# A minibinder against a bifunctional adenosylcobalamin biosynthesis protein

A tryptophan, set in a helix between a glycine and a nearby serine, was the most distinctive residue of the site. It belonged to the target, a bifunctional adenosylcobalamin biosynthesis protein from Psychromonas, whose sequence here may represent a single domain. The binder was a 65-residue miniprotein that faced the site with β-strands and their connecting loops.

Target sequence: MVQLFIGGVRSGKSDAAEDLLLELTKNNALKPAYIATSIAFGEETIERIKLHQQNRELRFGQPITTHELNYQTLDLLSVLKSLDKPDNIVLIECLSTWVGWYLSLENTLQENLAIMAEQQTALLAFLKDAKCHVIIVTGEVGCGLIGETPLQRRYADQLGKLNQKVAAISEQVYLLTAGLKQQLK

Starting binder sequence: LRLLSARREGRRRILFYEADDFYALVFIMPDPEDPDPGMDVAIVHIRPKDKPHFDEVRFYRVRRQ

Predicted starting complex, target first:
Amino acid sequence: MVQLFIGGVRSGKSDAAEDLLLELTKNNALKPAYIATSIAFGEETIERIKLHQQNRELRFGQPITTHELNYQTLDLLSVLKSLDKPDNIVLIECLSTWVGWYLSLENTLQENLAIMAEQQTALLAFLKDAKCHVIIVTGEVGCGLIGETPLQRRYADQLGKLNQKVAAISEQVYLLTAGLKQQLK
Amino acid sequence: LRLLSARREGRRRILFYEADDFYALVFIMPDPEDPDPGMDVAIVHIRPKDKPHFDEVRFYRVRRQ
Repeated sequence: MVQLFIGGVRSGKSDAAEDLLLELTKNNALKPAYIATSIAFGEETIERIKLHQQNRELRFGQPITTHELNYQTLDLLSVLKSLDKPDNIVLIECLSTWVGWYLSLENTLQENLAIMAEQQTALLAFLKDAKCHVIIVTGEVGCGLIGETPLQRRYADQLGKLNQKVAAISEQVYLLTAGLKQQLK
Repeated sequence: LRLLSARREGRRRILFYEADDFYALVFIMPDPEDPDPGMDVAIVHIRPKDKPHFDEVRFYRVRRQ
């Protein structure tokens, strides 16, 4: 079962997705896991990561496995495949940053786009046959008219197309605007 | 903004900043599709301090140094 949460900056999309994760976990005795785009730079950010982990465990009343993806070890599919069991529920935060990090890799643009396309194809194939429950957070993309770069246009195109394909596979799709949840699918 | 880390990896610079309520991970690198060879792109990934993850990406055109 795949559910998608879409929203802009400060839309409440992450809070709404986490609320659903908690609800489904408690009501169905599922094992929650969190896949987060994160990076540790220095001791201060490490301490914040540990604090967030502790706070999530307190909120859920049980341990929650957190899988951190950073720009150097960016392999979402390996993590997802390791969690593909019917009693697992996985929250992915988020496709926006995942796409952005592929475009930030040190390769040529063409190489980055090729790597990203392979990973997106593998993600879509996984979601179609997933045994685990999956909750996905993504950003709504619009065209910025001022300050736009060629790479920003690539990012918006790539994320927008990925969002359409993920939404097509998802059983439920929600849009968050100003903290208000609207069901689109 | 407080700079916490700066490094160069090949043709990109990677900067990590702390603000009052967020972190920013910044990649400054060539954009081969930009027609001005004197310009780089800055790809800025933003992580609110109250969240355990990055959730925003911004793009800026910057002069190559």

All structures and outcomes described here were computed, and no affinity was measured.

In the starting model, the binder's His45 and Phe54 lay against that tryptophan, Trp101, and the backbone of Phe54 paired with the target's Thr37. The binder's Phe16, Leu25 and Phe27 covered a patch including the target's Phe41 and Tyr71, while its Phe59 rested on the target's Leu151, Gln152 and Tyr155. Each variant carried mutations in the binder and was compared with the incumbent, the best design up to that point.

## F27D, E33H and R47K

The variant combining F27D, E33H and R47K scored below the starting design. In the binder's third strand, Phe27 had packed against the target's Tyr71 and Ser104, whereas aspartate offered only a hydrogen bond to Ser104. Histidine at loop position 33 still touched the target's Pro150 but gave up the glutamate's contact with Leu109 and its salt bridge to Arg154. Position 47, in the fourth strand, only grazed the target with either side chain. The lost aromatic packing and the lost ion pair were both plausible costs, although their shares could not be separated.

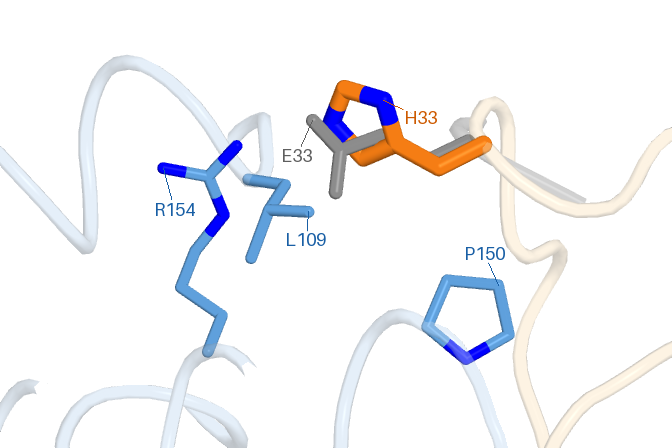
The binder's E33H mutation, with the old side chain in gray, the new one in orange and the target's Leu109, Pro150 and Arg154 in blue. These views use one predicted model apiece and draw its polar contacts as dashes; only those that persist from model to model count as bonds in the text.

## P52D

With P52D, the modelled interface improved. The binder's loop proline had rested against the target's Tyr34 and His52. Aspartate kept the histidine contact, exchanged Tyr34 for Ile49, formed a salt bridge with the target's Arg56 and made a backbone hydrogen bond to its Ser38. The binder's neighbouring Asp50 also paired with the target's Arg10. An acidic loop appeared to suit this arginine-bearing surface, and removing the proline ring may have let the backbone adjust. P52D was carried forward.

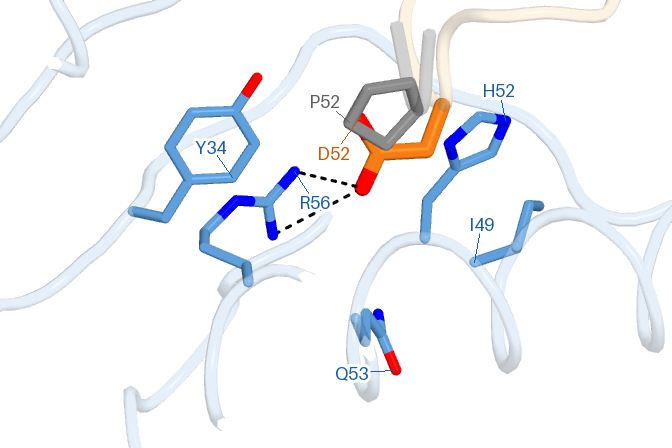
The binder's P52D mutation beside the target's Tyr34, Ile49, His52, Gln53 and Arg56.

## F27N, D52V and H53N

Together, F27N, D52V and H53N scored far below the incumbent. Asparagine at binder position 27 left the target's Tyr71 and scarcely reached Ser104. Valine at position 52 packed against the target's Tyr34, His52 and Arg56, but it could not form the salt bridge, and the bond to Ser38 disappeared. At position 53, asparagine stayed near the target's Glu93 without the hydrogen bond that histidine had made. The binder thus lost both aromatic packing and polar pairing, and no single mutation could be assigned the blame.

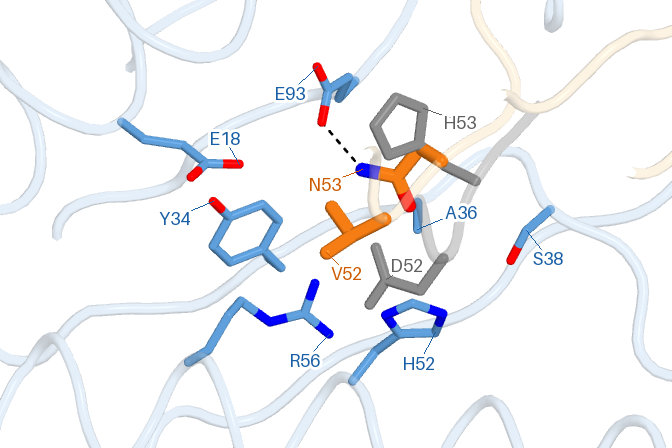
The binder's H53N and D52V mutations, with target residues including Tyr34, His52, Arg56 and Glu93.

## S5E

S5E was predicted to be harmless, though it brought no gain. Serine and glutamate at this position in the binder's first strand both touched the target's Phe41, and the binder's Arg7 now reached that ring too. The new carboxylate found no charged partner, which may explain the indifference. The incumbent kept its serine.

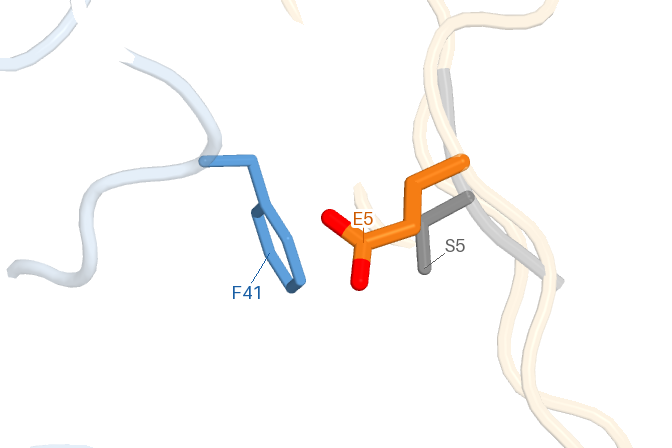
The binder's S5E mutation next to the target's Phe41.

## E56H

The E56H variant scored level with the incumbent and was set aside. In the binder's fifth strand, histidine lay against the target's Val9 just as glutamate had. A valine side chain offers neither charge nor hydrogen bonding, so the contact probably required only some carbon surface, which both residues supplied.

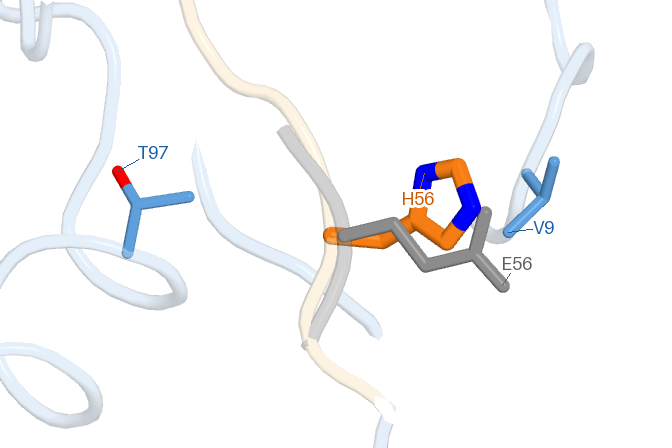
The binder's E56H mutation with the target's Val9 and Thr97.

## R7V

R7V left the score essentially unchanged. Arg7, in the binder's first strand, had hydrogen-bonded to the target's Tyr71, while the shorter valine made no lasting contact. The bond evidently counted for little, as is common when a flexible side chain competes with water for its partner. Arginine remained in the incumbent.

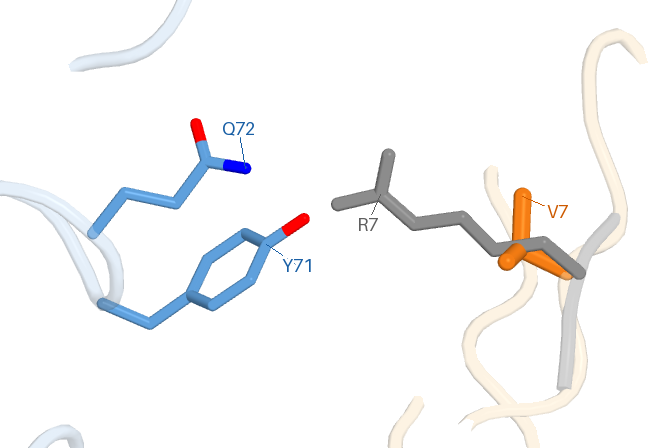
The binder's R7V mutation near the target's Tyr71 and Gln72.

## P32E

The P32E variant was superior by the score. Proline in this binder loop had touched only the target's Leu109. Glutamate packed against both Thr108 and Leu109 and hydrogen-bonded to the backbone of Leu109, while the binder's adjacent Asp31 gained contact with the target's Pro150. A carboxylate is a good acceptor for an exposed backbone amide, and this pairing probably helped to fasten the loop. The variant prevailed despite losing a salt bridge between the binder's Arg2 and the target's Glu44, and P32E joined P52D in the incumbent.

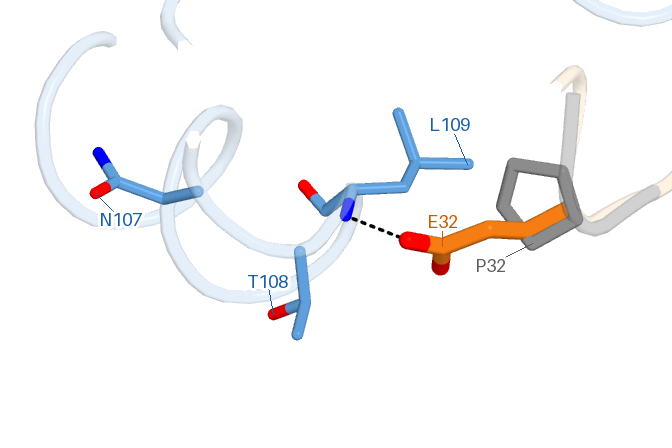
The binder's P32E mutation beside the target's Asn107, Thr108 and Leu109.

## I43L

I43L made no appreciable difference to the score. Isoleucine in the binder's fourth strand had contacted the target's Ser104 and Leu151, and leucine leaned toward Leu103 instead. The binder's Leu25 and Phe27 gained packing on the target's Trp101, while a few contacts elsewhere lapsed. One arrangement of aliphatic packing seemed to replace another of similar worth, and Ile43 stayed.

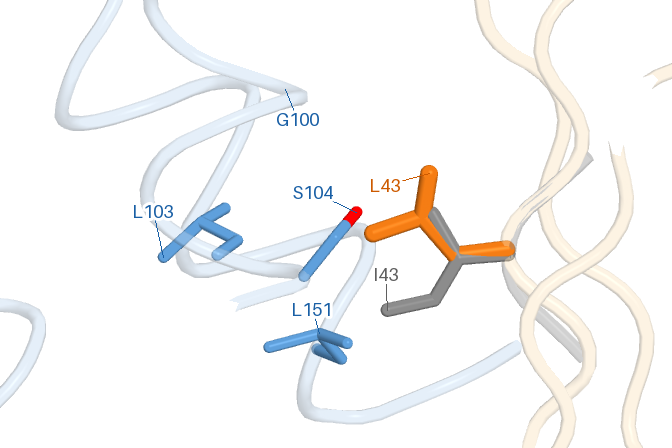
The binder's I43L mutation among the target's Gly100, Leu103, Ser104 and Leu151.

## E9A, E32Q and D50K

The modelled interface deteriorated when E9A, E32Q and D50K were introduced together. Binder position 9, in the first strand, hardly touched the target's Glu106 before or after. Glutamine at position 32 preserved the glutamate's packing and its hydrogen bond to the backbone of the target's Leu109, though without the charge. Asp50 had sat loosely near the target's Arg10 and His52, whereas lysine made no persistent contact, and the binder's Asp52 lost its backbone bond to the target's Ser38. A weaker, neutral acceptor at position 32 or a positive charge near Arg10 could have been responsible, but the variant did not distinguish these possibilities.

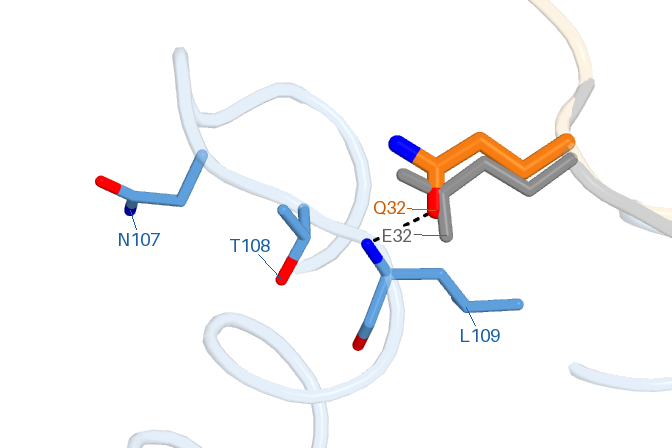
The binder's E32Q mutation with the target's Asn107, Thr108 and Leu109.

## H53Q

H53Q scored about the same as the incumbent. Like the histidine in this binder loop, glutamine packed against the target's Ala36 and Glu93 and hydrogen-bonded to Glu93. It also bonded to the target's Ser14 and Tyr34, but the binder's Lys49 lost its backbone bond to the target's His52, and some packing slipped. These changes may have cancelled, so additional hydrogen bonds at one residue did not make a better design. Histidine was retained.

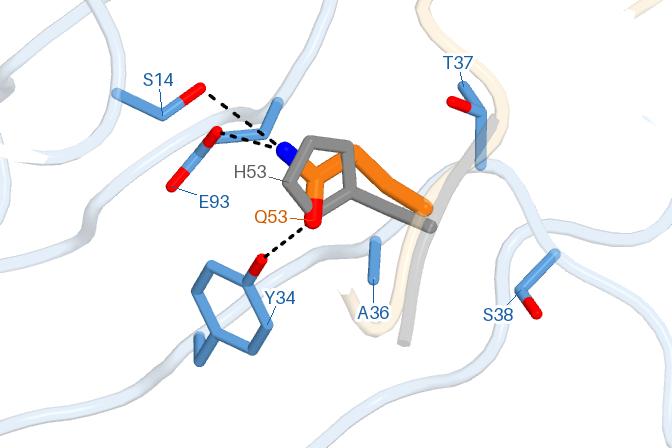
The binder's H53Q mutation, with target residues including Ser14, Tyr34, Ala36 and Glu93.

## E32I

E32I was predicted to be strongly harmful. Isoleucine packed against the target's Leu109 and Leu151, a seemingly natural match, but it left Thr108 and could not bond to the Leu109 backbone. The binder's Asp31 also lost its hydrogen bond to the backbone of the target's Leu151, and its Val41 parted from the target's Thr149. The branched side chain apparently unsettled the surrounding loop in addition to removing an acceptor, and the hydrophobic contact did not compensate.

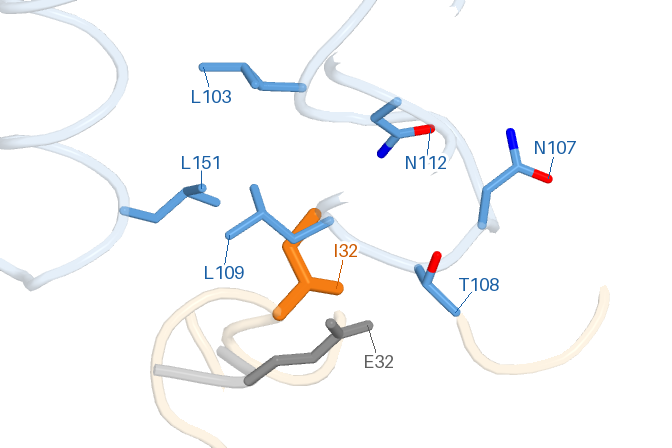
The binder's E32I mutation, with target residues including Thr108, Leu109 and Leu151.

## F16L

By the score, F16L was neither superior nor inferior. Phe16, in the binder's second strand, had spanned the target's Ile39, Phe41 and Thr45, while leucine reached only Phe41. A hydrophobic contact with that ring may have been all the position needed. With no advantage to the smaller residue, phenylalanine stayed.

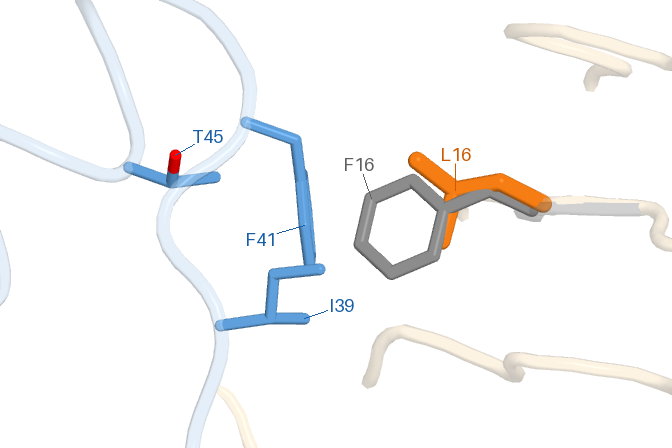
The binder's F16L mutation against the target's Ile39, Phe41 and Thr45.

## R7W

R7W was predicted to be harmless and was not adopted. Tryptophan exchanged the arginine's hydrogen bond to the target's Tyr71 for packing on Phe41. The binder's Glu9 took up a bond to Tyr71, while its Ser5 left Phe41. Since arginine, valine and tryptophan all fared alike, position 7 appeared to contribute little.

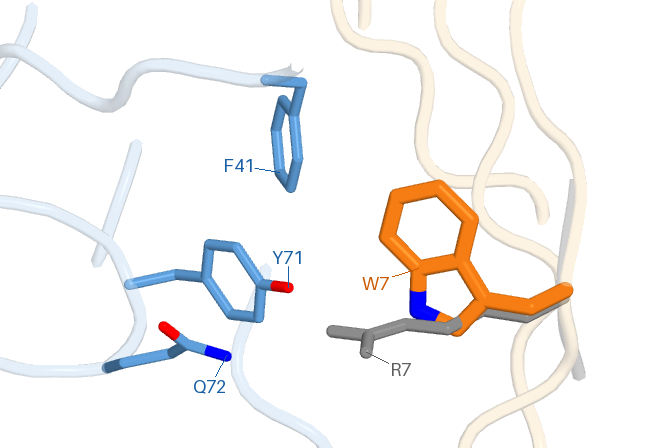
The binder's R7W mutation near the target's Phe41, Tyr71 and Gln72.

## E32K

The charge reversal E32K scored below the incumbent. Lysine held no stable contact with the target, so the packing on Thr108 and Leu109 vanished along with the backbone hydrogen bond. An ammonium group cannot accept such a bond, which was a likely reason. The penalty was smaller than with isoleucine, perhaps because the binder's Asp31 kept its own bond to the target.

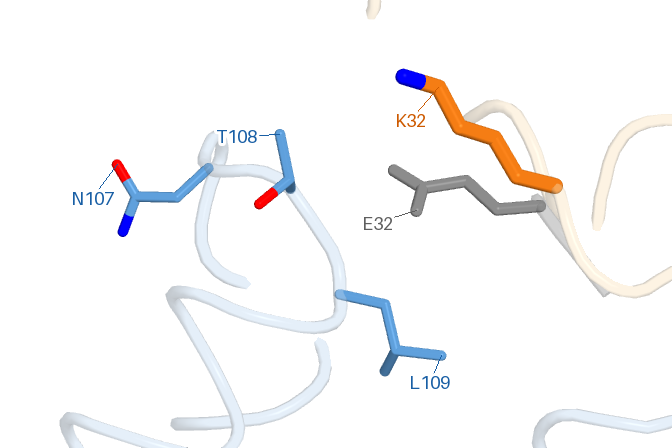
The binder's E32K mutation beside the target's Asn107, Thr108 and Leu109.

## L1M, H45F and Y60R

The combination of L1M, H45F and Y60R scored above the incumbent and replaced it. In the binder's fourth strand, His45 had packed on the target's Gly100 and Trp101 and hydrogen-bonded to Trp101 and Ser104. Phenylalanine surrendered those bonds but extended the packing to Thr97. The binder's terminal residue made no sustained contact as leucine or methionine, and position 60, in the fifth strand, only skirted the target's Thr149 and, as arginine, Glu148. Next to it, the binder's Arg61 gained packing on Thr149.

A nonpolar ring suits the flat surface left by a glycine beside a tryptophan, and it costs less to remove from water than a histidine. H45F was therefore the likeliest contributor, although it was never tested alone.

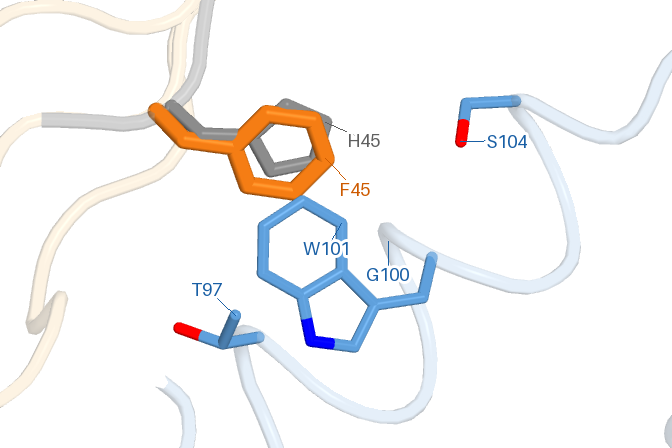
The binder's H45F mutation against the target's Thr97, Gly100, Trp101 and Ser104.

## The resulting design

The best design overall carried L1M, P32E, H45F, P52D and Y60R. It scored far above the starting design, and its interface was predicted with confidence.

Final binder sequence: MRLLSARREGRRRILFYEADDFYALVFIMPDEEDPDPGMDVAIVFIRPKDKDHFDEVRFRRVRRQ

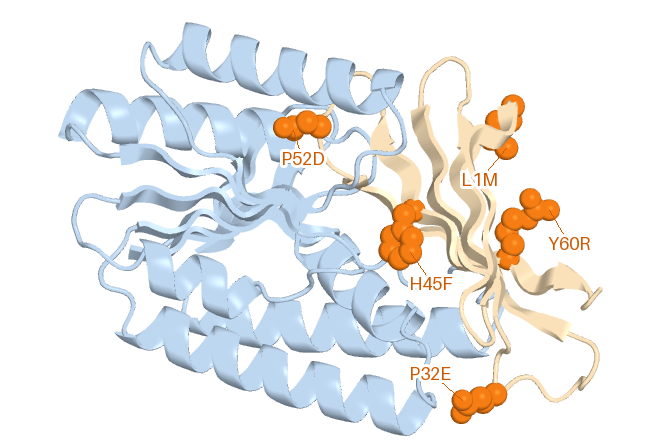
The whole final complex, with the target in pale blue, the binder in pale orange and side chains that differ from the start as orange spheres.

## What this target wanted from a binder

The predictions favored a hydrophobic centre with acidic loops on its flanks. The binder's Leu25, Phe27, Phe45 and Phe54 gathered on the target's Trp101, with Phe54 also pairing through its backbone with the target's Thr37. The binder's Phe59 covered the target's Leu151 and Tyr155. Of these positions, 25, 54 and 59 were never varied, so their importance was inferred from contacts alone.

The clearest preferences, each supported by a single mutation, were glutamate at binder position 32, bonding to the backbone of the target's Leu109, and aspartate at position 52, facing the target's Arg56. The models also supported keeping the binder's Glu33 opposite the target's Arg154, and histidine or glutamine at position 53 to bond with the target's Glu93. Binder positions 5, 7 and 56 tolerated the changes tried, and leucine served at 16 and 43.

The predictions argued most directly against isoleucine or lysine at binder position 32. Small polar residues at 27, valine at 52 and lysine at 50 were also disfavored, though only in combination with other mutations.